# Mutating a nanobody against phosphocarrier protein HPr

Target, bacterial HPr: MIEREVEIINETGLHTRPGNQFVKLAKTFPCDIIVRRGETEFSAKSLLKLMKVGVSKGDHITIVCDGEKENEAIDALSNFLANLTE

Starting binder, a nanobody numbered sequentially: QVQLVESGGGLVQAGGSLRLSCAASGRTSSTETMGWFRRAPGKEREFVATILLEFGVTFYTDSVKGRFTISRDHAKNTVSLQMNSLRPEDTAVYYCAADRKLTPFMKVSEYDYWGQGTRVTVSA

In silico complex, binder last:
Amino acid sequence: MIEREVEIINETGLHTRPGNQFVKLAKTFPCDIIVRRGETEFSAKSLLKLMKVGVSKGDHITIVCDGEKENEAIDALSNFLANLTE
Amino acid sequence: QVQLVESGGGLVQAGGSLRLSCAASGRTSSTETMGWFRRAPGKEREFVATILLEFGVTFYTDSVKGRFTISRDHAKNTVSLQMNSLRPEDTAVYYCAADRKLTPFMKVSEYDYWGQGTRVTVSA
């Protein structure tokens, strides 16, 4: 298990296309992937839960990867978030 | 439907550098993954590097991490492999591969399209 905190820097957060892309990328990894924001946790592989939570610019989230390819998953997802422009 | 052409292979001394290029042509609009594999004499094809084109996310086999860099050229559906600090064990025929699926796994069987290969020889 490995985890990393990320600040959401893009204007739309994970509400729209960036949210769809985040879930699509997360689904390519075999490990369990959880997003934590404060006391709320949800699967990074659930678009419905991501949209209901509403991750916005300025939020600090923790990505938790546990299982096969966990190091690859956390690097891919954190780099994706750090490079968002929309 | 997709054709891949590798270039940039050759002979280089250990410690040297080479840059391989792979140009994709044909019906490339649905291609999601491109990568490099290699086959050393007497061995089977092994994974080297892959890039998920939509995301720019890259994966490398352990023996090349820190020495090789896969990248894409926006202009031409071209993927490059910059190979630095080359070693004799990097000697192989290098193949470009592409697939329509988003494939973070590094298996030969997952790729539908292949180039003919370019030979890299690293002398001691």
């Amino acid at each position: 298990m490995i985890e990393r905190e990320v600040e959401i820097i893009n204007e739309t957060g994970l509400h729209t296309r960036p949210g769809n892309q985040f879930v699509k990328l997360a689904k390519t990894f075999p490990c369990d992937i959880i997003v934590r924001r404060g006391e709320t946790e949800f699967s990074a592989k659930s678009l419905l839960k991501l949209m209901k939570v509403g991750v916005s610019k300025g939020d600090h989230i923790t990505i938790v990867c546990d299982g096969e390819k966990e190091n690859e998953a956390i690097d891919a997802l954190s780099n994706f978030l750090a490079n968002l422009t929309e | 439907q997709v054709q891949l052409v590798e270039s940039g292979g050759g002979l280089v001394q250990a410690g040297g550098s080479l840059r391989l290029s792979c140009a994709a042509s044909g019906r490339t609009s649905s291609t999601e993954t491109m990568g490099w594999f290699r086959r050393a004499p007497g061995k089977e094809r092994e994974f080297v590097a892959t890039i998920l084109l939509e995301f720019g996310v890259t994966f490398y086999t352990d023996s090349v991490k820190g020495r090789f860099t896969i990248s894409r050229d926006h202009a031409k559906n071209t993927v490059s492999l910059q190979m630095n600090s080359l070693r004799p064990e990097d000697t192989a025929v290098y193949y470009c591969a592409a697939d329509r699926k988003l494939t973070p796994f590094m298996k030969v069987s997952e790729y539908d399209y292949w180039g003919q290969g370019t030979r890299v020889t690293v002398s001691a």

Every structure and outcome here is a computed view of the interface, not a laboratory measurement.

## The binder loops facing target Lys24 to Pro30

Trial 1. If we mutate the binder's glutamate 54 to asparagine and phenylalanine 59 to histidine, do we lose affinity?

Result: Yes, predicted affinity falls. In CDR2, Glu54 forms a salt bridge with target Lys24 and a hydrogen bond to target Gln21, while Phe59 rests against target Phe29 and Glu72. The variant cannot be placed reliably, perhaps because it gives up both charge and hydrophobic surface. The starting binder remains the working design, on which the next trial builds.

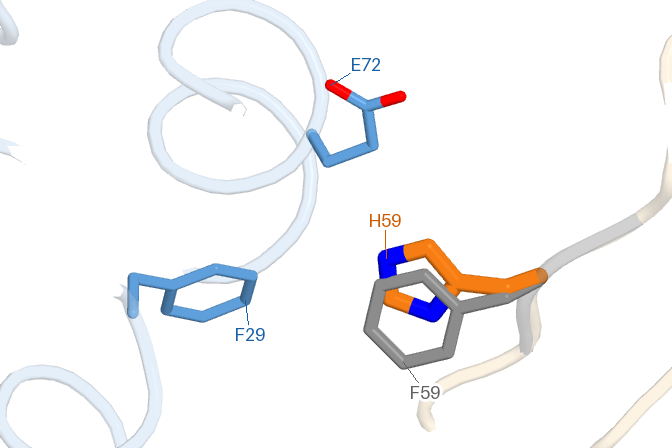
Phenylalanine 59 to histidine, overlaid on the earlier pose, with the old side chain gray, the new one orange and target Phe29 and Glu72 blue. Only one of the repeated predictions is pictured each time, with dashes for its possible hydrogen bonds; a bond that most other predictions lack is treated as absent in the text.

Trial 2. In what direction, if any, would glutamate 32 to lysine and leucine 53 to valine move binding?

Result: Downward, by prediction. Glu32 in CDR1 pairs with target Lys24, whereas Leu53 in CDR2 has no consistent partner. The variant's pose is uncertain, so repulsion between the lysines is only a possible cause.

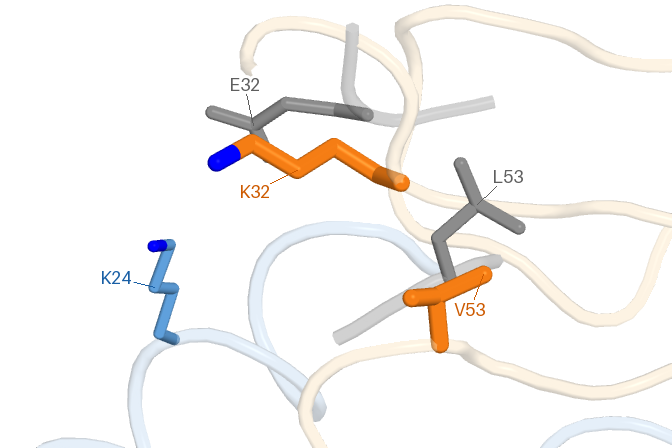
Glutamate 32 to lysine and leucine 53 to valine, with target Lys24.

Trial 3. True or false: with leucine 102 to valine and phenylalanine 105 to tyrosine, the nanobody binds less tightly than the working design?

Result: False; it is predicted to bind more tightly and becomes the working design. In CDR3, Leu102 touches target Lys24 and Thr28, and the smaller valine keeps only Thr28. Binder Phe105 meets target Pro30, but Tyr105 has no settled contact. These losses do not explain the gain.

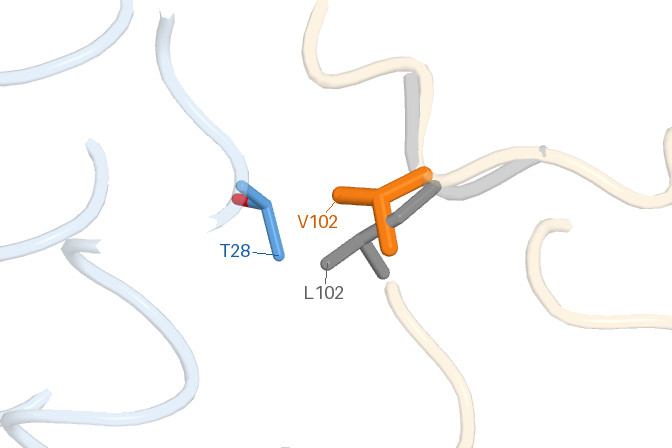
Leucine 102 to valine beside target Thr28, with the old binder overlaid on the new pose.

## CDR2 and the target helices

Trial 4. Is glutamate 54 to aspartate with phenylalanine 59 to leucine affinity-enhancing, affinity-reducing or affinity-neutral?

Result: Affinity-reducing, as computed. In the working design, Glu54 lies against target Lys24 and pairs with its charge, and Phe59 now covers target Asp75 and Ala76. The variant has no dependable pose. Aspartate keeps the charge but may lack the reach, and leucine lacks the flat ring.

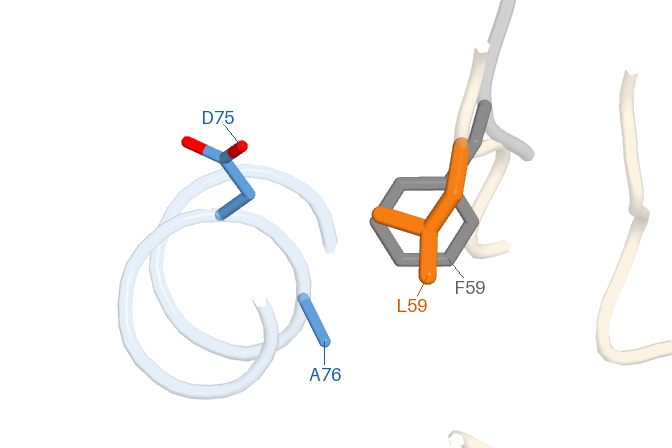
Phenylalanine 59 to leucine, with target Asp75 and Ala76.

Trial 5. If we mutate valine 57 to isoleucine and tyrosine 105 to valine, do we lose affinity?

Result: Yes, predicted affinity falls sharply. Binder Val57 nestles against target Ala76 and Phe80, while binder Tyr105 has no regular partner. Isoleucine may crowd that hydrophobic patch, but the variant's placement is unclear and either mutation could be responsible.

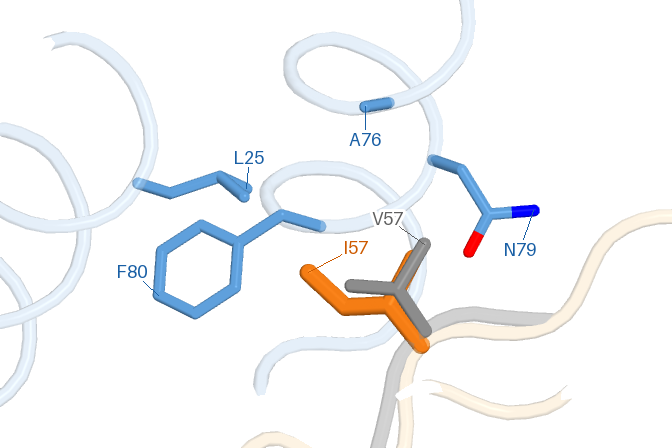
Valine 57 to isoleucine, overlaid on the earlier pose, with target Leu25, Ala76, Asn79 and Phe80.

Trial 6. Which way, if at all, would glutamate 54 to glutamine and phenylalanine 55 to glutamine move binding?

Result: Steeply downward in the prediction. Binder Glu54 offsets the charge of target Lys24, and binder Phe55 lies across target Lys24 and Leu25. Neutral, polar glutamine supplies neither an acid nor a ring, which may be why no reliable pose emerges.

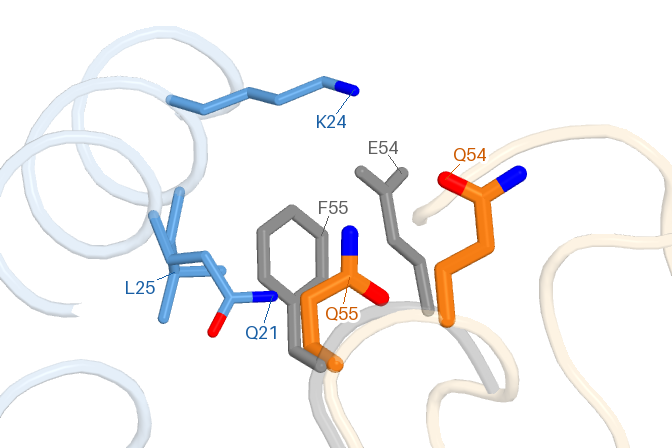
Glutamate 54 and phenylalanine 55 each to glutamine, overlaid on the earlier pose, with target Gln21, Lys24 and Leu25.

Trial 7. True or false: leucine 52 to phenylalanine with phenylalanine 59 to leucine weakens the working design's binding?

Result: True, modelled binding is far weaker. Binder Leu52 only grazes target Leu25, while binder Phe59 sits on target Asp75 and Ala76. The variant cannot be positioned with confidence; a ring at 52 may be too bulky, or the one at 59 may be missed.

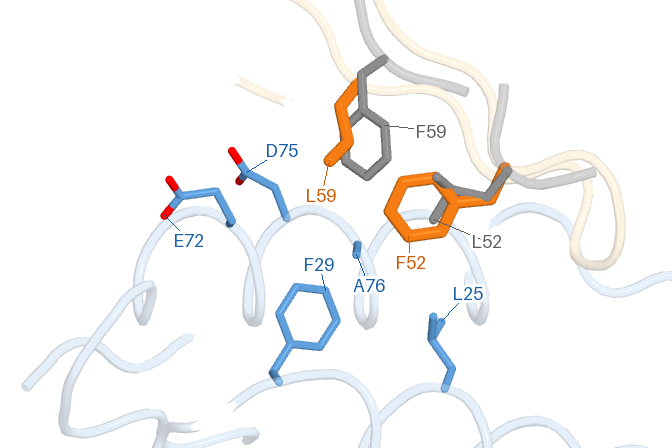
Leucine 52 to phenylalanine and phenylalanine 59 to leucine, with target Leu25, Phe29, Glu72, Asp75 and Ala76.

Trial 8. Does phenylalanine 55 to tyrosine with valine 102 to isoleucine count as affinity-enhancing, affinity-reducing or affinity-neutral?

Result: Strongly affinity-reducing, by prediction. Binder Phe55 contacts target Lys24 and Leu25, and binder Val102 contacts target Thr28. No trustworthy pose shows why these small additions cost so much. The working design is still that of trial 3.

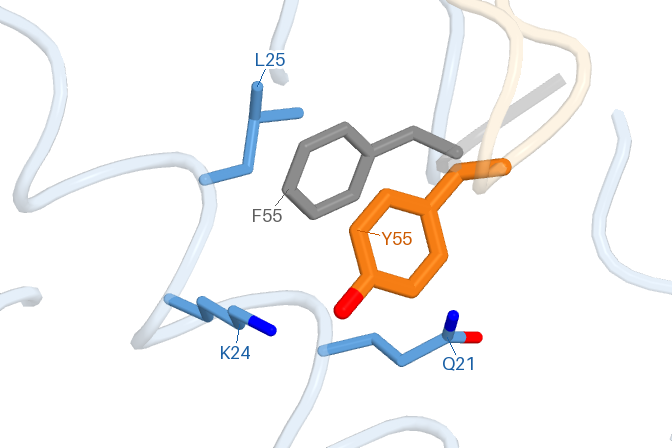
Phenylalanine 55 to tyrosine, overlaid on the earlier pose, with target Gln21, Lys24 and Leu25.

## Around target Asn79 and Phe29

Trial 9. If we mutate threonine 58 to proline and proline 104 to alanine, do we lose affinity?

Result: No, we gain predicted affinity, and both mutations enter the working design. In CDR2, Pro58 keeps threonine's backbone hydrogen bond to target Asn79 and adds contact with target Asn83. In CDR3, Ala104 gives up proline's contacts with target Phe29 and Glu72, and binder Thr103 meets Phe29 instead. Proline may steady CDR2, though its effect is not isolated.

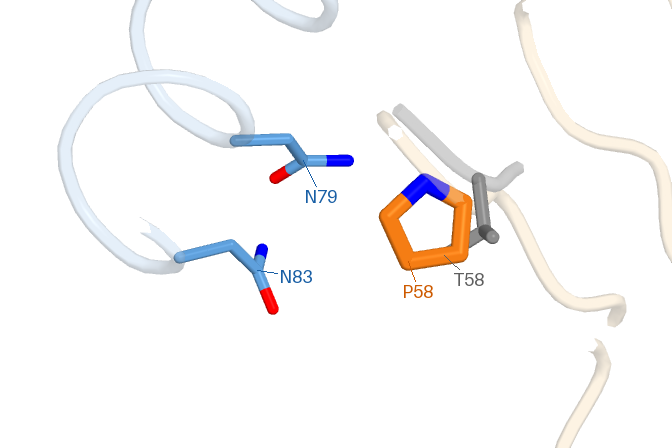
Threonine 58 to proline, with target Asn79 and Asn83.

Trial 10. In what direction, if any, would alanine 104 to proline and tyrosine 111 to alanine move binding?

Result: Strongly upward, as modelled, and this becomes the working design. Unlike alanine, the restored Pro104 leans on target Phe29, taking over from binder Thr103, and binder Tyr105 gains a hydrogen bond to target Asp75. Proline's ring plausibly suits an aromatic neighbour. Position 111 in CDR3 has no lasting target contact before or after, but could contribute indirectly.

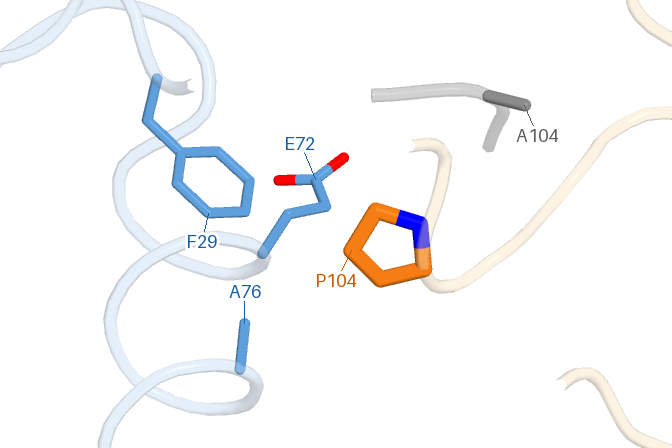
Alanine 104 to proline near target Phe29, Glu72 and Ala76, with the old binder overlaid on the new pose.

Trial 11. True or false: with leucine 52 to threonine and proline 58 to aspartate, the nanobody binds less tightly than the working design?

Result: True, it is expected to bind less tightly. Binder Thr52 loses leucine's faint contact with target Leu25. Binder Asp58 merely brushes target Asn79 and Asn83, without proline's backbone hydrogen bond to Asn79. A new salt bridge from binder Glu110 to target Lys69 apparently does not compensate.

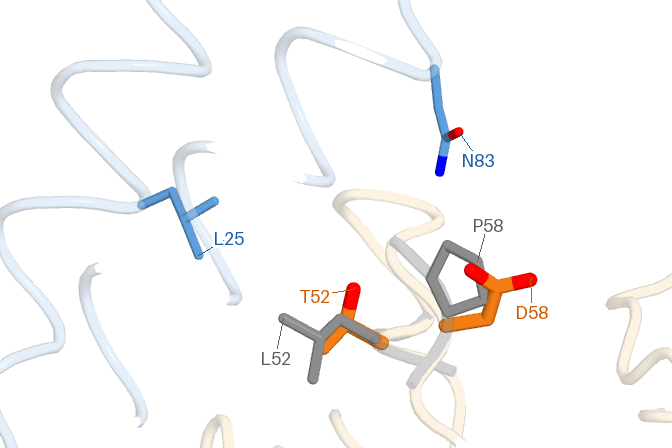
Proline 58 to aspartate and leucine 52 to threonine, with target Leu25 and Asn83.

Trial 12. Is phenylalanine 55 to leucine with proline 58 to threonine affinity-enhancing, affinity-reducing or affinity-neutral?

Result: Heavily affinity-reducing in the prediction. The pose shifts, and binder residue 55 moves from target Gln21, Lys24 and Leu25 to Arg17, Gln21 and Phe80. Binder Thr58 skims target Asn83 and lacks the hydrogen bond to target Asn79.

Binder Glu32 and Glu54 gain salt bridges to target Lys24 and Arg17 respectively, and binder Leu52 reaches target Phe80. However, binder Glu54, Val57 and Phe59 lose their respective packing against target Lys24, Asn79 and Asp75, which seems to matter more.

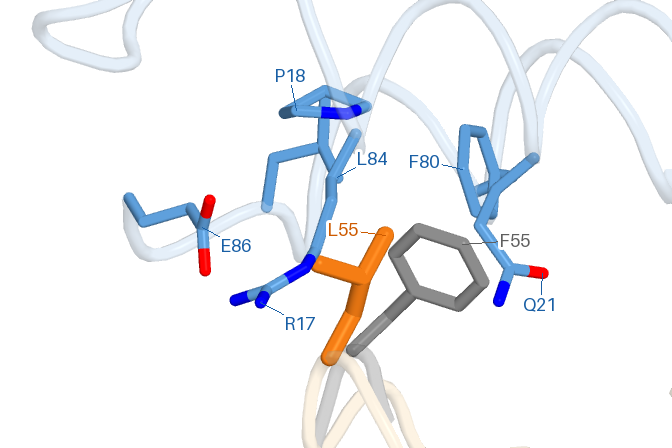
Phenylalanine 55 to leucine near target Arg17, Gln21 and Phe80, with the old binder overlaid on the new pose.

Trial 13. If we mutate proline 58 to threonine and tyrosine 105 to phenylalanine, do we lose affinity?

Result: Yes, computed affinity drops steeply. Binder Thr58 lets go of target Asn79. Lacking tyrosine's hydroxyl, binder Phe105 loses the hydrogen bond and packing with target Asp75 and settles against target Glu72. Binder Val57 and Phe59 also part from target Asn79 and Asp75 respectively. These losses appear to outweigh a salt bridge gained between binder Glu32 and target Lys24.

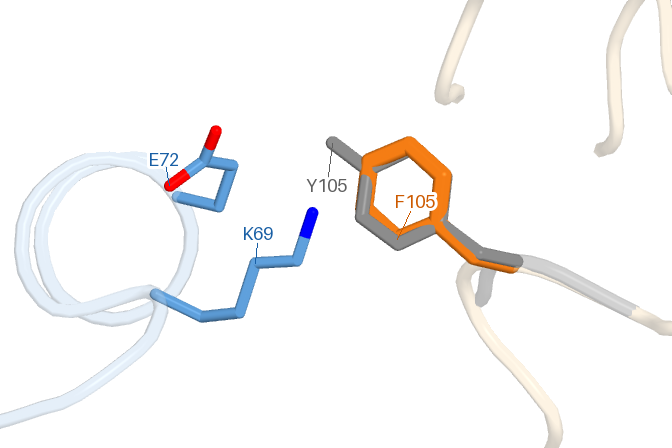
Tyrosine 105 to phenylalanine near target Lys69 and Glu72, with the old binder overlaid on the new pose.

## The centre and edges of the interface

Trial 14. Which way, if at all, would glutamate 54 to aspartate and phenylalanine 59 to valine move binding?

Result: Far downward, by prediction. Binder Glu54 holds target Lys24, and binder Phe59 spans target Asp75 and Ala76. As in trial 4, the shorter side chains may not reach these partners, though the variant's pose is too uncertain to tell.

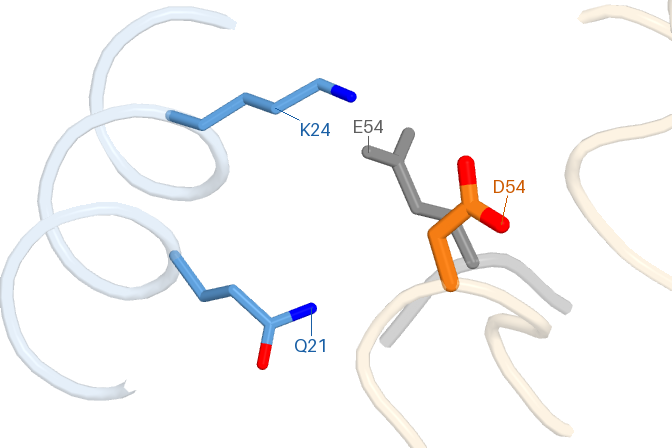
Glutamate 54 to aspartate, with target Gln21 and Lys24.

Trial 15. True or false: phenylalanine 55 to tyrosine with proline 104 to valine weakens the working design's binding?

Result: True, predicted binding is weaker. Binder Tyr55 keeps target Gln21 and Leu25 but trades Lys24 for Phe80. Binder Val104 keeps target Phe29 and adds Glu72. The contacts alone do not explain the decline; the added hydroxyl or a looser CDR3 might.

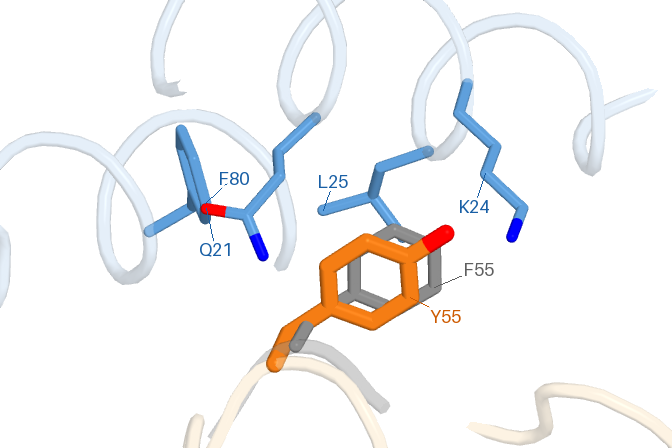
Phenylalanine 55 to tyrosine, with target Gln21, Lys24, Leu25 and Phe80.

Trial 16. Does valine 57 to threonine with glutamate 110 to aspartate count as affinity-enhancing, affinity-reducing or affinity-neutral?

Result: Strongly affinity-reducing, as modelled. Binder Val57 fits against target Asn79 and Phe80, while Glu110 in CDR3 just reaches target Lys69. The variant finds no convincing pose. Threonine resembles valine in shape, but its hydroxyl may suit the nonpolar ring poorly.

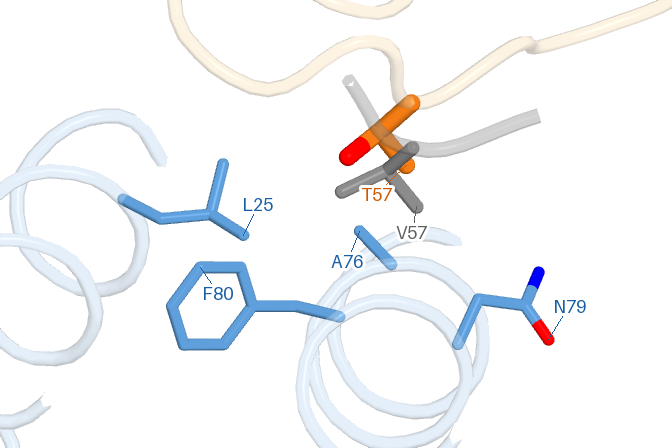
Valine 57 to threonine, with target Leu25, Ala76, Asn79 and Phe80.

Trial 17. If we mutate glutamate 32 to lysine and threonine 103 to proline, do we lose affinity?

Result: Yes, predicted affinity falls a long way. Neither binder position consistently touches the target before or after, so direct contacts give no explanation. The reversed charge may act at a distance, or proline may distort CDR3.

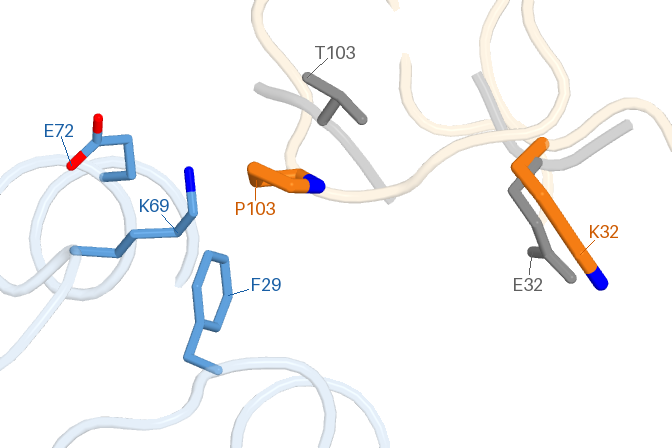
Threonine 103 to proline and glutamate 32 to lysine, with target Phe29, Lys69 and Glu72.

## The whole interface

The best design is the working design from trial 10: QVQLVESGGGLVQAGGSLRLSCAASGRTSSTETMGWFRRAPGKEREFVATILLEFGVPFYTDSVKGRFTISRDHAKNTVSLQMNSLRPEDTAVYYCAADRKVTPYMKVSEADYWGQGTRVTVSA

It carries threonine 58 to proline, leucine 102 to valine, phenylalanine 105 to tyrosine and tyrosine 111 to alanine. Its predicted binding is far better than the starting binder's, with moderate confidence in the modelled interface.

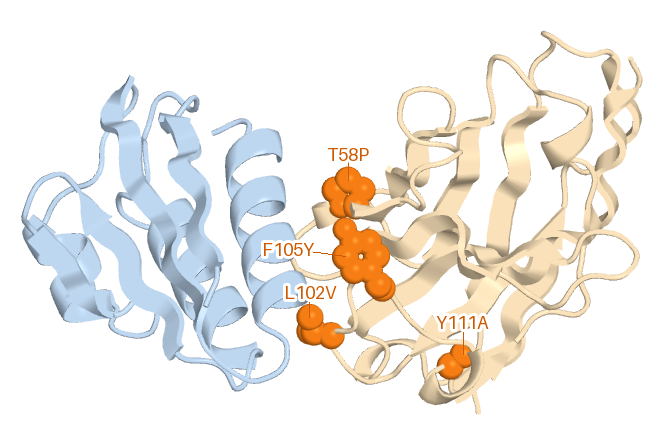
The final complex, with the target pale blue, the binder pale orange and side chains that differ from the start as orange spheres.

What does HPr want from a binder? Every trial pairs mutations, so preferences at single positions are inferences. In CDR2, the predictions favor a long acidic side chain at 54 for target Lys24, and phenylalanine at 55 for target Gln21, Lys24 and Leu25. They also favor compact, nonpolar valine at 57 against target Asn79 and Phe80, proline at 58 with its backbone hydrogen bond to target Asn79, and phenylalanine at 59 over target Asp75 and Ala76.

In CDR3, they favor valine at 102 by target Thr28, proline at 104 on target Phe29 and tyrosine at 105 offering its hydroxyl to target Asp75, accompanied by alanine at 111.

The predictions argue against shortening or neutralising binder Glu54, replacing the rings at 55 and 59, making 57 larger or polar, giving up Pro58, or putting lysine at 32. Extra salt bridges do not rescue variants that lose the backbone hydrogen bond to target Asn79.